Substitutions in a nanobody against protein-L-isoaspartate carboxylmethyltransferase

The target is protein-L-isoaspartate carboxylmethyltransferase from Actinomycetes, possibly a single domain of it: MPYRDRTTVERWVNEYIESHSADSLGVAVLDKNFEAGPNSGIVVVTLRSASTITFLHPEIRQGLPNWVVTFEGRNETLDLDDAALRQLAEDLTSLAELRSFLQQKTDAVVLTHGPRG

The starting nanobody, numbered sequentially along the chain: EVQLLESGGGLVQPGGSLRLSCAASGRDFILIFVAWFRQAPGKERELVSEILGRSRLAYADSVKGRFTISRDNSKNTLYLQMNSLKPEDTAVYYCNADALIGGRVEEYWGQGTLVTVSS

A model of the two together, with the target as the first chain:
């Protein structure tokens, strides 16, 4: 499952960074996987102005991988001024573009070769 | 930086139970991924159980139904409840975490705690 393989996902993320100059969006790929397990293929994202644990991962919907963005719950209230709010909006836009890019890469591999592992 | 300290290992009879703890300490960190690994004598280190974020759990097939991983974010502590222990569970158990600190993700390991399952 290429979308759960660390090396493959790292390559996709690096390609995105190089082509989109994701200069504000912090991205790290985790690989503590049980191979092809539910917690493999995880892309951790650091948002400016928000210290919420944020990551993307492939979720299986109707047998097909769908990249979802998860914002974990917060213990603290988030108060932002307009500058911080604009920074967050920029990061969320970049995050949406990253999600779309990962989905396109995943679809290209899965539809060509099937969802076989 | 983050320091991980395991405790709770020991000698137990087959069928017994143990609870491992891993306390994380440091300044201004968030644990984004936590796990227990184990290494039996003469074998490679293997993943036992993990938590991604707050509640996305996974287990190795060999421990499913017997082991339960959990975390207490207020104490920055990771637990492994081990029930129905078998001789093949004998190993040094290591706490592992990826922490967000200073805008970077850094990996940390504990020193390990020995679990021996023997009659």
């Amino acid at each position: 499952m290429p979308y759960r393989d660390r090396t493959t996902v790292e390559r996709w993320v690096n390609e995105y960074i190089e082509s989109h100059s994701a200069d504000s969006l912090g991205v790290a790929v985790l690989d503590k996987n049980f191979e092809a397990g539910p917690n493999s293929g995880i892309v951790v994202v650091t948002l400016r102005s928000a210290s919420t644990i944020t990551f993307l991962h492939p979720e299986i919907r109707q047998g097909l991988p769908n990249w979802v963005v998860t914002f974990e719950g917060r213990n603290e209230t988030l108060d932002l001024d307009d500058a911080a709010l604009r920074q967050l909006a920029e990061d969320l836009t970049s995050l949406a573009e990253l999600r779309s890019f990962l989905q396109q890469k995943t679809d290209a591999v899965v539809l060509t070769h099937g969802p076989r592992g | 930086e983050v320091q991980l300290l395991e405790s709770g290992g020991g000698l137990v009879q087959p069928g017994g139970s143990l609870r491992l703890s891993c306390a994380a300490s440091g300044r201004d960190f968030i644990l984004i991924f936590v796990a227990w690994f184990r290494q039996a004598p003469g074998k490679e280190r293997e993943l036992v159980s993990e938590i991604l974020g707050r509640s996305r759990l996974a287990y190795a097939d060999s421990v499913k139904g017997r082991f339960t991983i959990s975390r207490d974010n207020s104490k920055n502590t990771l637990y492994l409840q081990m029930n129905s222990l078998k001789p093949e569970d004998t190993a040094v158990y290591y706490c592992n975490a990826d922490a967000l600190i200073g805008g970077r993700v850094e990996e940390y390991w504990g020193q390990g705690t020995l679990v021996t399952v023997s009659s």

All structures and binding outcomes here are computed, not measured.

Q: The binder's Phe33, in CDR1, touches target Leu30 and Lys32, while Gly103, in CDR3, grazes target Thr46. What happens to binding with F33Y/G103T?

A: Predicted binding increases greatly, making this mutant the current lead. Tyr33 keeps only Lys32, and Thr103 rests against Thr46. The pose shifts, bringing binder Leu52 and Arg56 onto target Phe34 and binder Val105 onto Leu30, while contacts with target Asn39 fall away. More hydrophobic burial may explain the gain, though neither substitution can take sole credit.

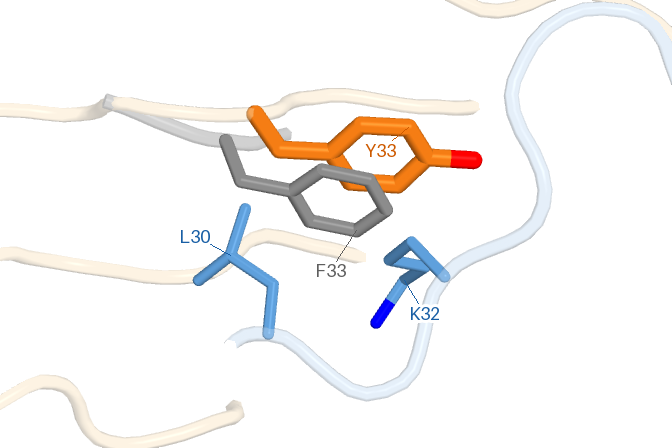
F33Y beside target Leu30 and Lys32, with the old side chain gray, the new one orange and target residues blue. Each close-up shows one of several predicted models, with close polar atoms joined by dashes; the text follows the consensus of the predictions, so the two can differ.

Q: In the binder's CDR3, Arg104 has no stable contact and Glu107 forms a salt bridge with target Lys32. Is R104G/E107D a downgrade from the current lead?

A: Yes, a large predicted downgrade. Asp107 keeps the bridge, but binder Val105 leaves target Leu30. A glycine next door might loosen the loop, although the contacts explain little.

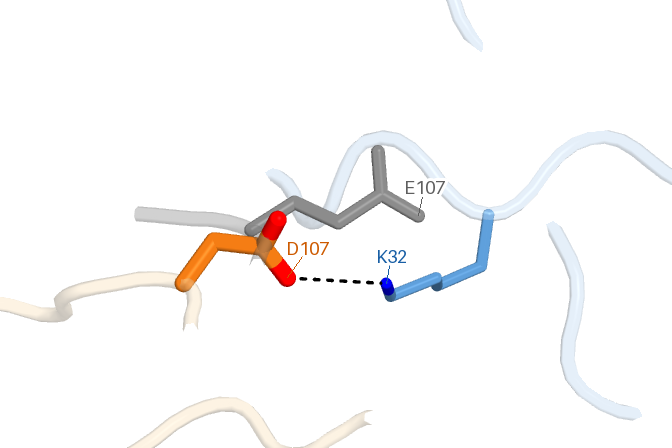
E107D beside target Lys32.

Q: The binder's Arg54, in CDR2, lies against target Glu72 and hydrogen bonds to it and to Gly73's backbone. Binder Gly102 skims target Thr46. Is R54G/G102H positive, negative or null for affinity?

A: Most likely strongly negative. Gly54 retains only the backbone bond to Glu72, His102 adds no real contact, and binder Val105 leaves target Leu30. Removing the side chain that covers Glu72 is a plausible cost.

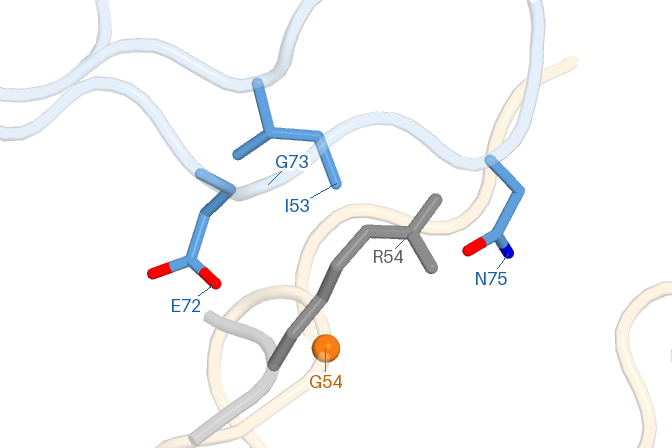
R54G with target Ile53, Glu72 and Gly73.

Q: In the binder's CDR2, Ser55 brushes target Glu72, while Arg56 lies against target Phe34 and Phe55 and hydrogen bonds to Thr70. Does S55G/R56G help or harm binding?

A: It harms predicted binding badly. Gly55 has no lasting contact, and Gly56 makes only a backbone bond to target Asn39. Arginine offers a long stem for aromatic rings to rest on and a tip that donates hydrogen bonds, and losing both probably matters.

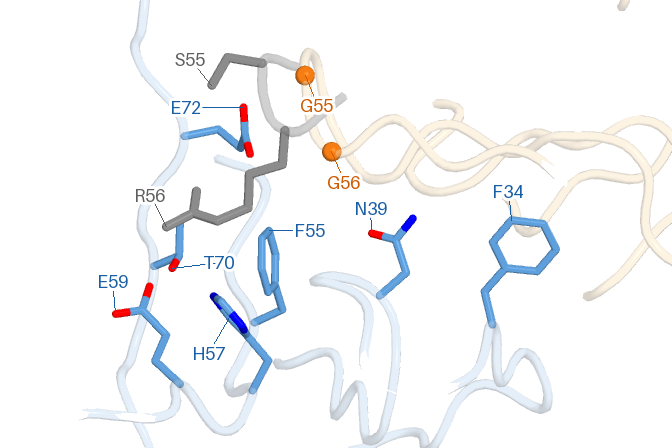
S55G/R56G with target Phe34, Asn39, Phe55 and Thr70.

Q: The binder's Ile32, in CDR1, sits among target Leu30, Val44 and Ile53, and Gly53, in CDR2, lightly meets target Phe55 and Glu72. Is I32G/G53L bad news for binding?

A: Yes, predicted binding suffers greatly, and no reliable pose emerges. Stripping a hydrophobic anchor or crowding the space beside Phe55 could each be responsible.

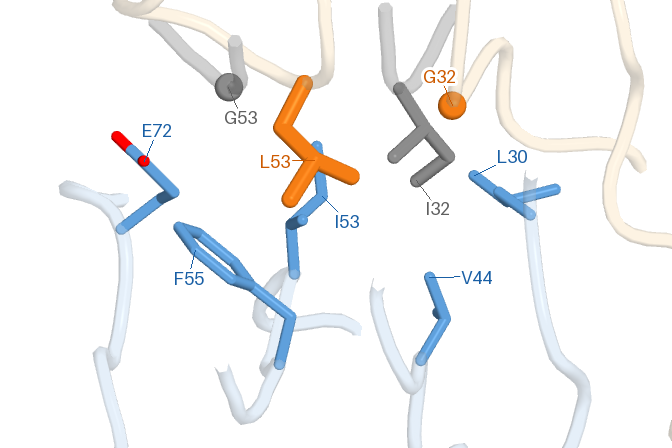
I32G/G53L with target Leu30, Val44, Ile53, Phe55 and Glu72.

Q: Binder Arg54 contacts target Glu72 and Gly73, and binder Gly102 is just within reach of target Thr46. Does R54Q/G102K make a better binder?

A: No, it is predicted to be about the same, so the current lead stays. Gln54 loses the Gly73 bond but still lies against Glu72 and keeps the backbone bond. Lys102 only skims Thr46, and binder Leu100 picks up target Val44. Position 54 apparently can do without a positive charge.

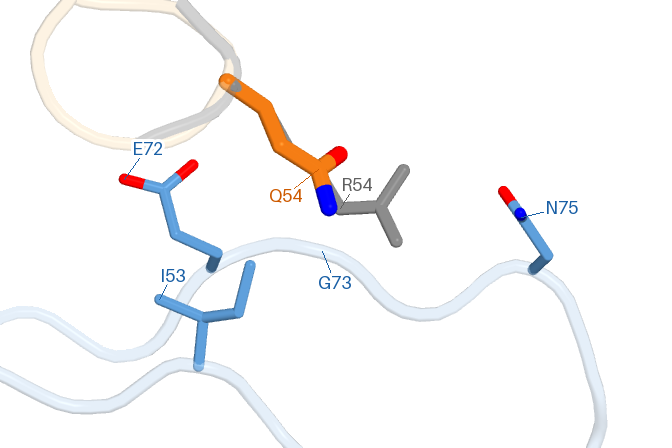
R54Q with target Ile53, Glu72 and Gly73.

Q: Binder Tyr33 leans on target Lys32, and binder Arg56 engages target Phe34, Phe55 and Thr70. What does Y33H/R56G do to binding?

A: Predicted binding decreases sharply, with no trustworthy pose. R56G has now fared poorly in different company, which makes it a suspect, though histidine's smaller, more polar ring may contribute.

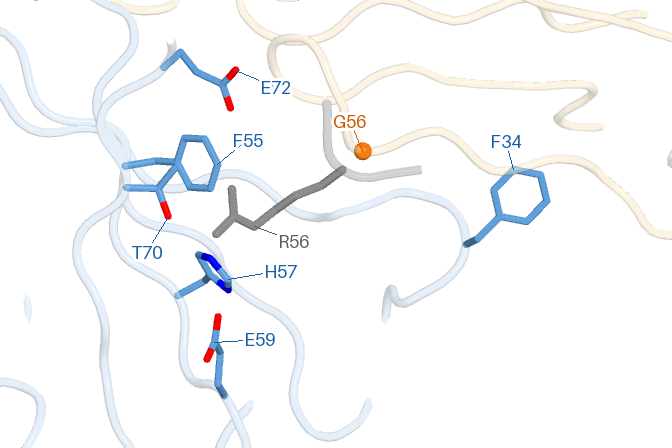
R56G with target Phe34, Phe55 and Thr70.

Q: Binder Ile32 nestles against target Leu30, Val44 and Ile53, while binder Gly102 hardly reaches target Thr46. Should I32E/G102H count as a downgrade?

A: Yes, a steep one in the prediction. Glu32 still meets Val44 and Ile53 but loses Leu30, His102 finds no steady partner, and binder Arg54 loses its backbone bond to target Glu72. Placing a carboxylate among greasy side chains is probably costly, since they cannot replace the water it gives up.

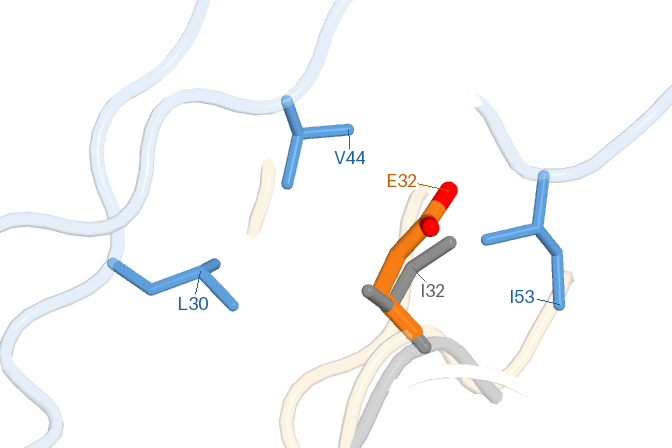
I32E with target Leu30, Val44 and Ile53.

Q: The binder's Glu50, in CDR2, touches target Phe34 and hydrogen bonds to Glu35's backbone. Binder Arg54 holds target Glu72 and Gly73. How does E50F/R54H rate for affinity?

A: Very negative, most likely. Phe50 makes no stable contact. His54 reaches target Ile53 but keeps only the backbone bond to Glu72, and the salt bridge from binder Glu107 to target Lys32 disappears. Phenylalanine cannot replace glutamate's hydrogen bond, which may be part of the trouble.

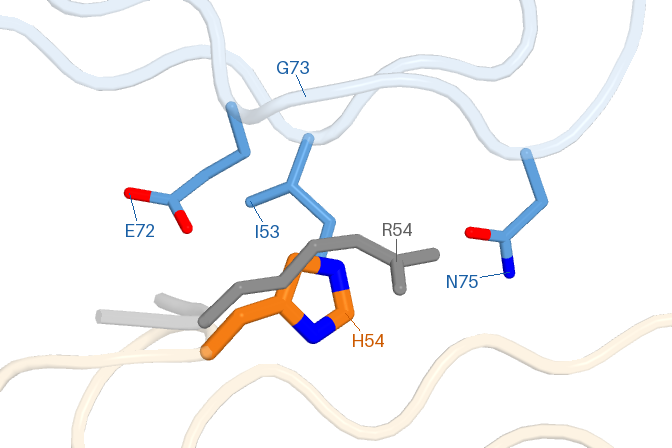
R54H with target Ile53, Glu72 and Gly73.

Q: The binder's Asp98, in CDR3, touches target Leu30 and forms a salt bridge with Lys32, while binder Arg54 covers target Glu72. Does R54A/D98Y help or harm?

A: It does heavy harm to modelled binding. Ala54 keeps just the backbone bond, and Tyr98 keeps Leu30 without the bridge. The pose moves, taking binder Leu52 and Arg56 off target Phe34. Both the shortened side chain and the lost charge pair could contribute.

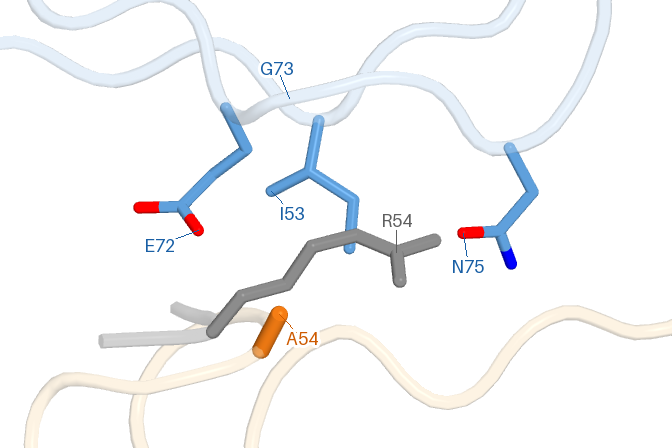
R54A with target Ile53, Glu72 and Gly73.

Q: Binder Gly53 grazes target Phe55 and Glu72, and binder Ser55 also brushes Glu72. Is G53T/S55V bad news?

A: Yes, predicted binding drops a long way, and the complex cannot be placed with confidence. Both new residues branch close to the backbone, which may not suit this part of CDR2.

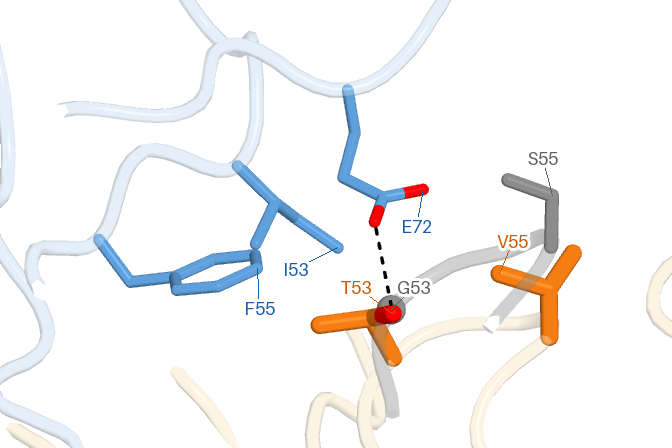
G53T/S55V with target Ile53, Phe55 and Glu72.

Q: The binder's Leu52 fits against target Phe34, Ile42 and Phe55, with binder Gly53 just reaching Phe55 and Glu72. Does L52M/G53L improve the binder?

A: No, it is predicted to be far worse, with no dependable pose. Methionine is a fairly conservative replacement for leucine, so suspicion falls more on the added bulk at 53.

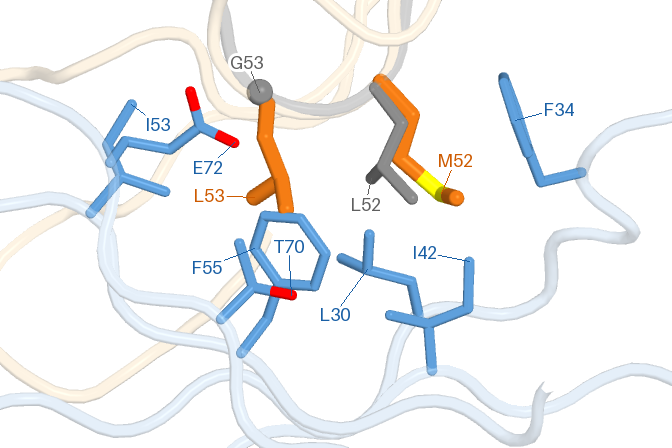
L52M/G53L laid onto the earlier design's pose, with target Phe34, Ile42, Phe55 and Glu72.

Q: Binder Ala58, in CDR2, touches target Phe34 and Glu35, and binder Gly53 skims target Phe55 and Glu72. How does binding respond to G53A/A58S?

A: It decreases in the prediction, clearly but less drastically. Ala53 now presses against Phe55 and Glu72, while Ser58 keeps Phe34 and loses Glu35. Closer contact need not be better: even a methyl may crowd position 53, though the serine could share the blame.

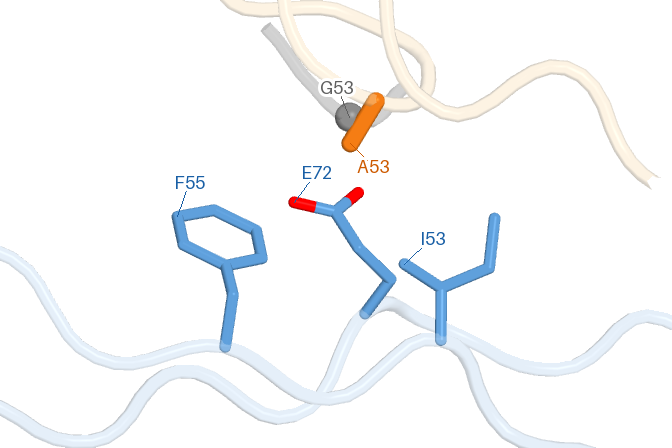
G53A with target Ile53, Phe55 and Glu72.

Q: Binder Leu52 contacts target Phe34, Ile42 and Phe55, and binder Gly53 sits at the edge of Phe55 and Glu72. Is L52V/G53W a step down?

A: Yes, a big predicted step down, without a credible pose. Valine shortens a hydrophobic contact residue, and tryptophan probably overfills a space that seems to suit glycine.

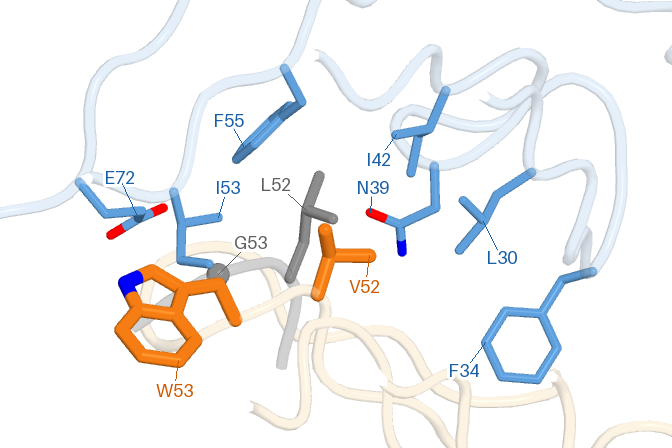
L52V/G53W with target Phe34, Ile42, Phe55 and Glu72.

Q: Binder Ser55 lightly contacts target Glu72, and binder Arg56 spans target Phe34, Phe55 and Thr70. Is S55N/R56V positive, negative or null?

A: Most likely a large negative for affinity. Asn55 only grazes Phe55 and Thr70, Val56 holds nothing steadily, and the shifted pose takes binder Leu52 off Phe34. Hydrophobicity without arginine's reach and polar tip appears insufficient.

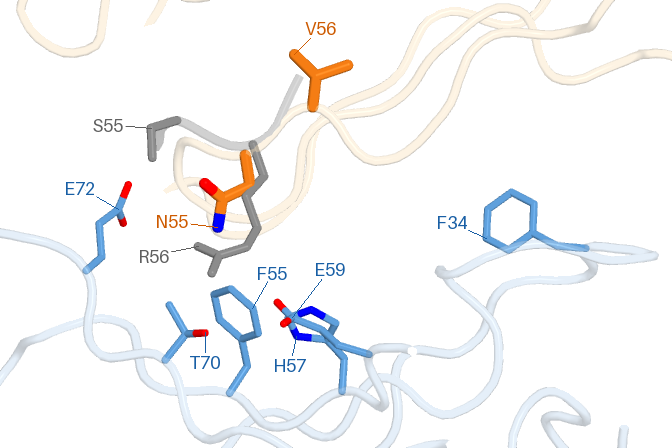
S55N/R56V with target Phe34, Phe55, Thr70 and Glu72.

Q: Binder Leu57, in CDR2, brushes target Phe34, while binder Asp98 touches target Leu30 and pairs with Lys32. Does L57Y/D98G help or harm?

A: It is expected to harm binding greatly. Tyr57 has no stable contact and Gly98 merely skims Leu30. The pose changes, and binder Glu50, Leu52 and Arg56 all leave Phe34. As with D98Y, the missing salt bridge may let the binder slide.

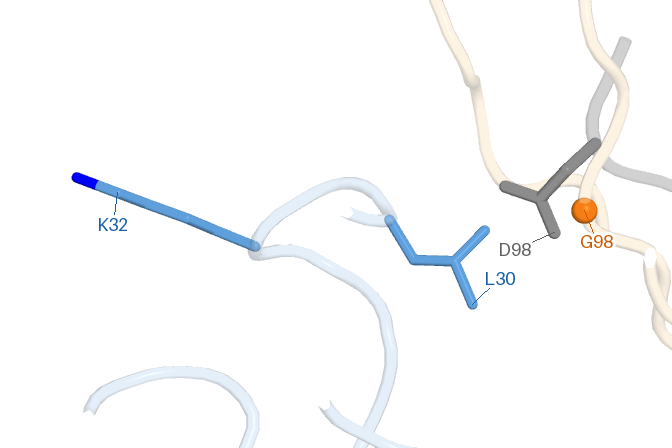
D98G with target Leu30 and Lys32.

Q: Binder Arg54 contacts target Glu72 and Gly73, and binder Val105, in CDR3, rests on target Ala28 and Leu30. Is R54Y/V105I bad news for binding?

A: No, good news: predicted binding clearly rises, and this mutant becomes the current lead. Tyr54 gives up Gly73 but keeps its hold on Glu72 and adds target Ile53. Ile105 extends to target Val29 and Val44, and binder Tyr33 regains Leu30. Both substitutions plausibly cover more of the target's hydrophobic strand surface and its edge, but their effects cannot be separated.

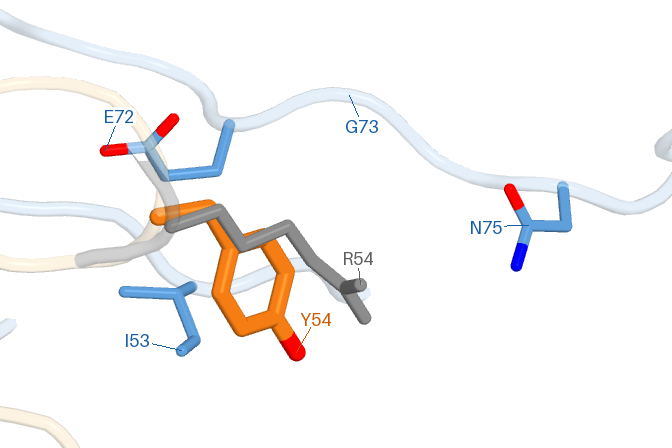
R54Y with target Ile53, Glu72 and Gly73.

Q: Binder Tyr33 now touches target Leu30 and Lys32. Binder Arg56 lies against target Phe34, Phe55 and His57, hydrogen bonds to His57 and Thr70, and forms a salt bridge with Glu59. Does Y33R/R56S make a better binder?

A: No, a much worse one by prediction. Arg33 keeps only Leu30, Ser56 has no lasting contact, and the pose shifts. Serine is probably too short for arginine's network, and Arg33 may be repelled by Lys32.

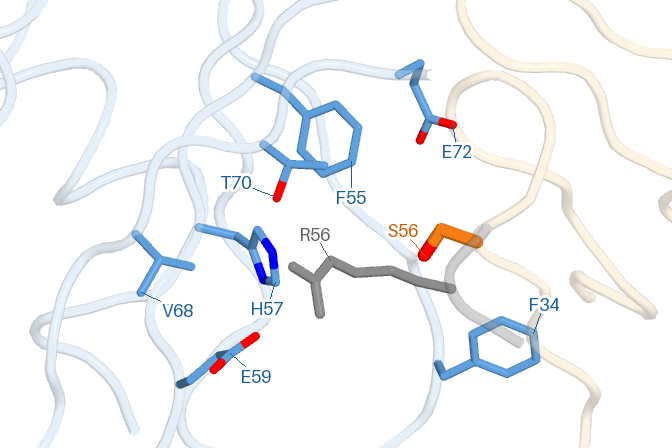
R56S with target Phe34, Phe55, His57, Glu59 and Thr70.

The best design carries F33Y/G103T/R54Y/V105I. It is predicted to bind far better than the start, with a moderately confident interface: EVQLLESGGGLVQPGGSLRLSCAASGRDFILIYVAWFRQAPGKERELVSEILGYSRLAYADSVKGRFTISRDNSKNTLYLQMNSLKPEDTAVYYCNADALIGTRIEEYWGQGTLVTVSS

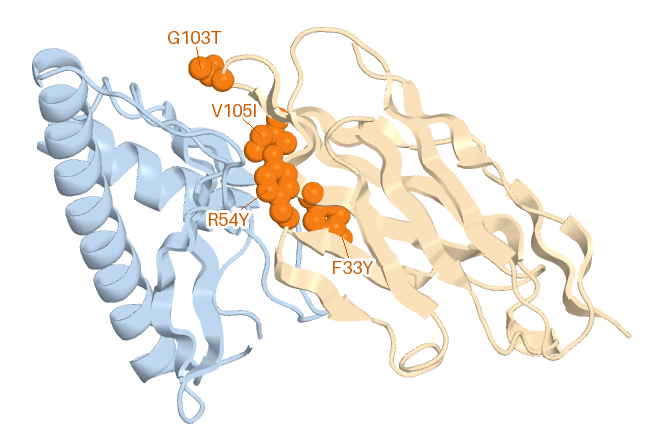
The whole final complex, with the target pale blue, the binder pale orange and side chains that differ from the start as orange spheres.

Every substitution came in a pair, so preferences at single positions are inferences. The predictions favor hydrophobic binder side chains over the target's strands: Ile32 against Leu30, Val44 and Ile53, Ile105 along Ala28 to Leu30, and Leu52 among Phe34, Ile42 and Phe55. Binder Tyr33 and Thr103 are best kept together.

Around that core, they favor acidic binder residues at 98 and 107 for target Lys32, binder Glu50 for the backbone of target Glu35, and binder Arg56 reaching target His57, Glu59 and Thr70. Binder position 54 seems to want a side chain that lies against target Glu72, as tyrosine, arginine and glutamine do. The predictions argue against any side chain at binder position 53, glycine or a negative charge at 32, a short residue at 56, and changes that pull CDR2 away from target Phe34.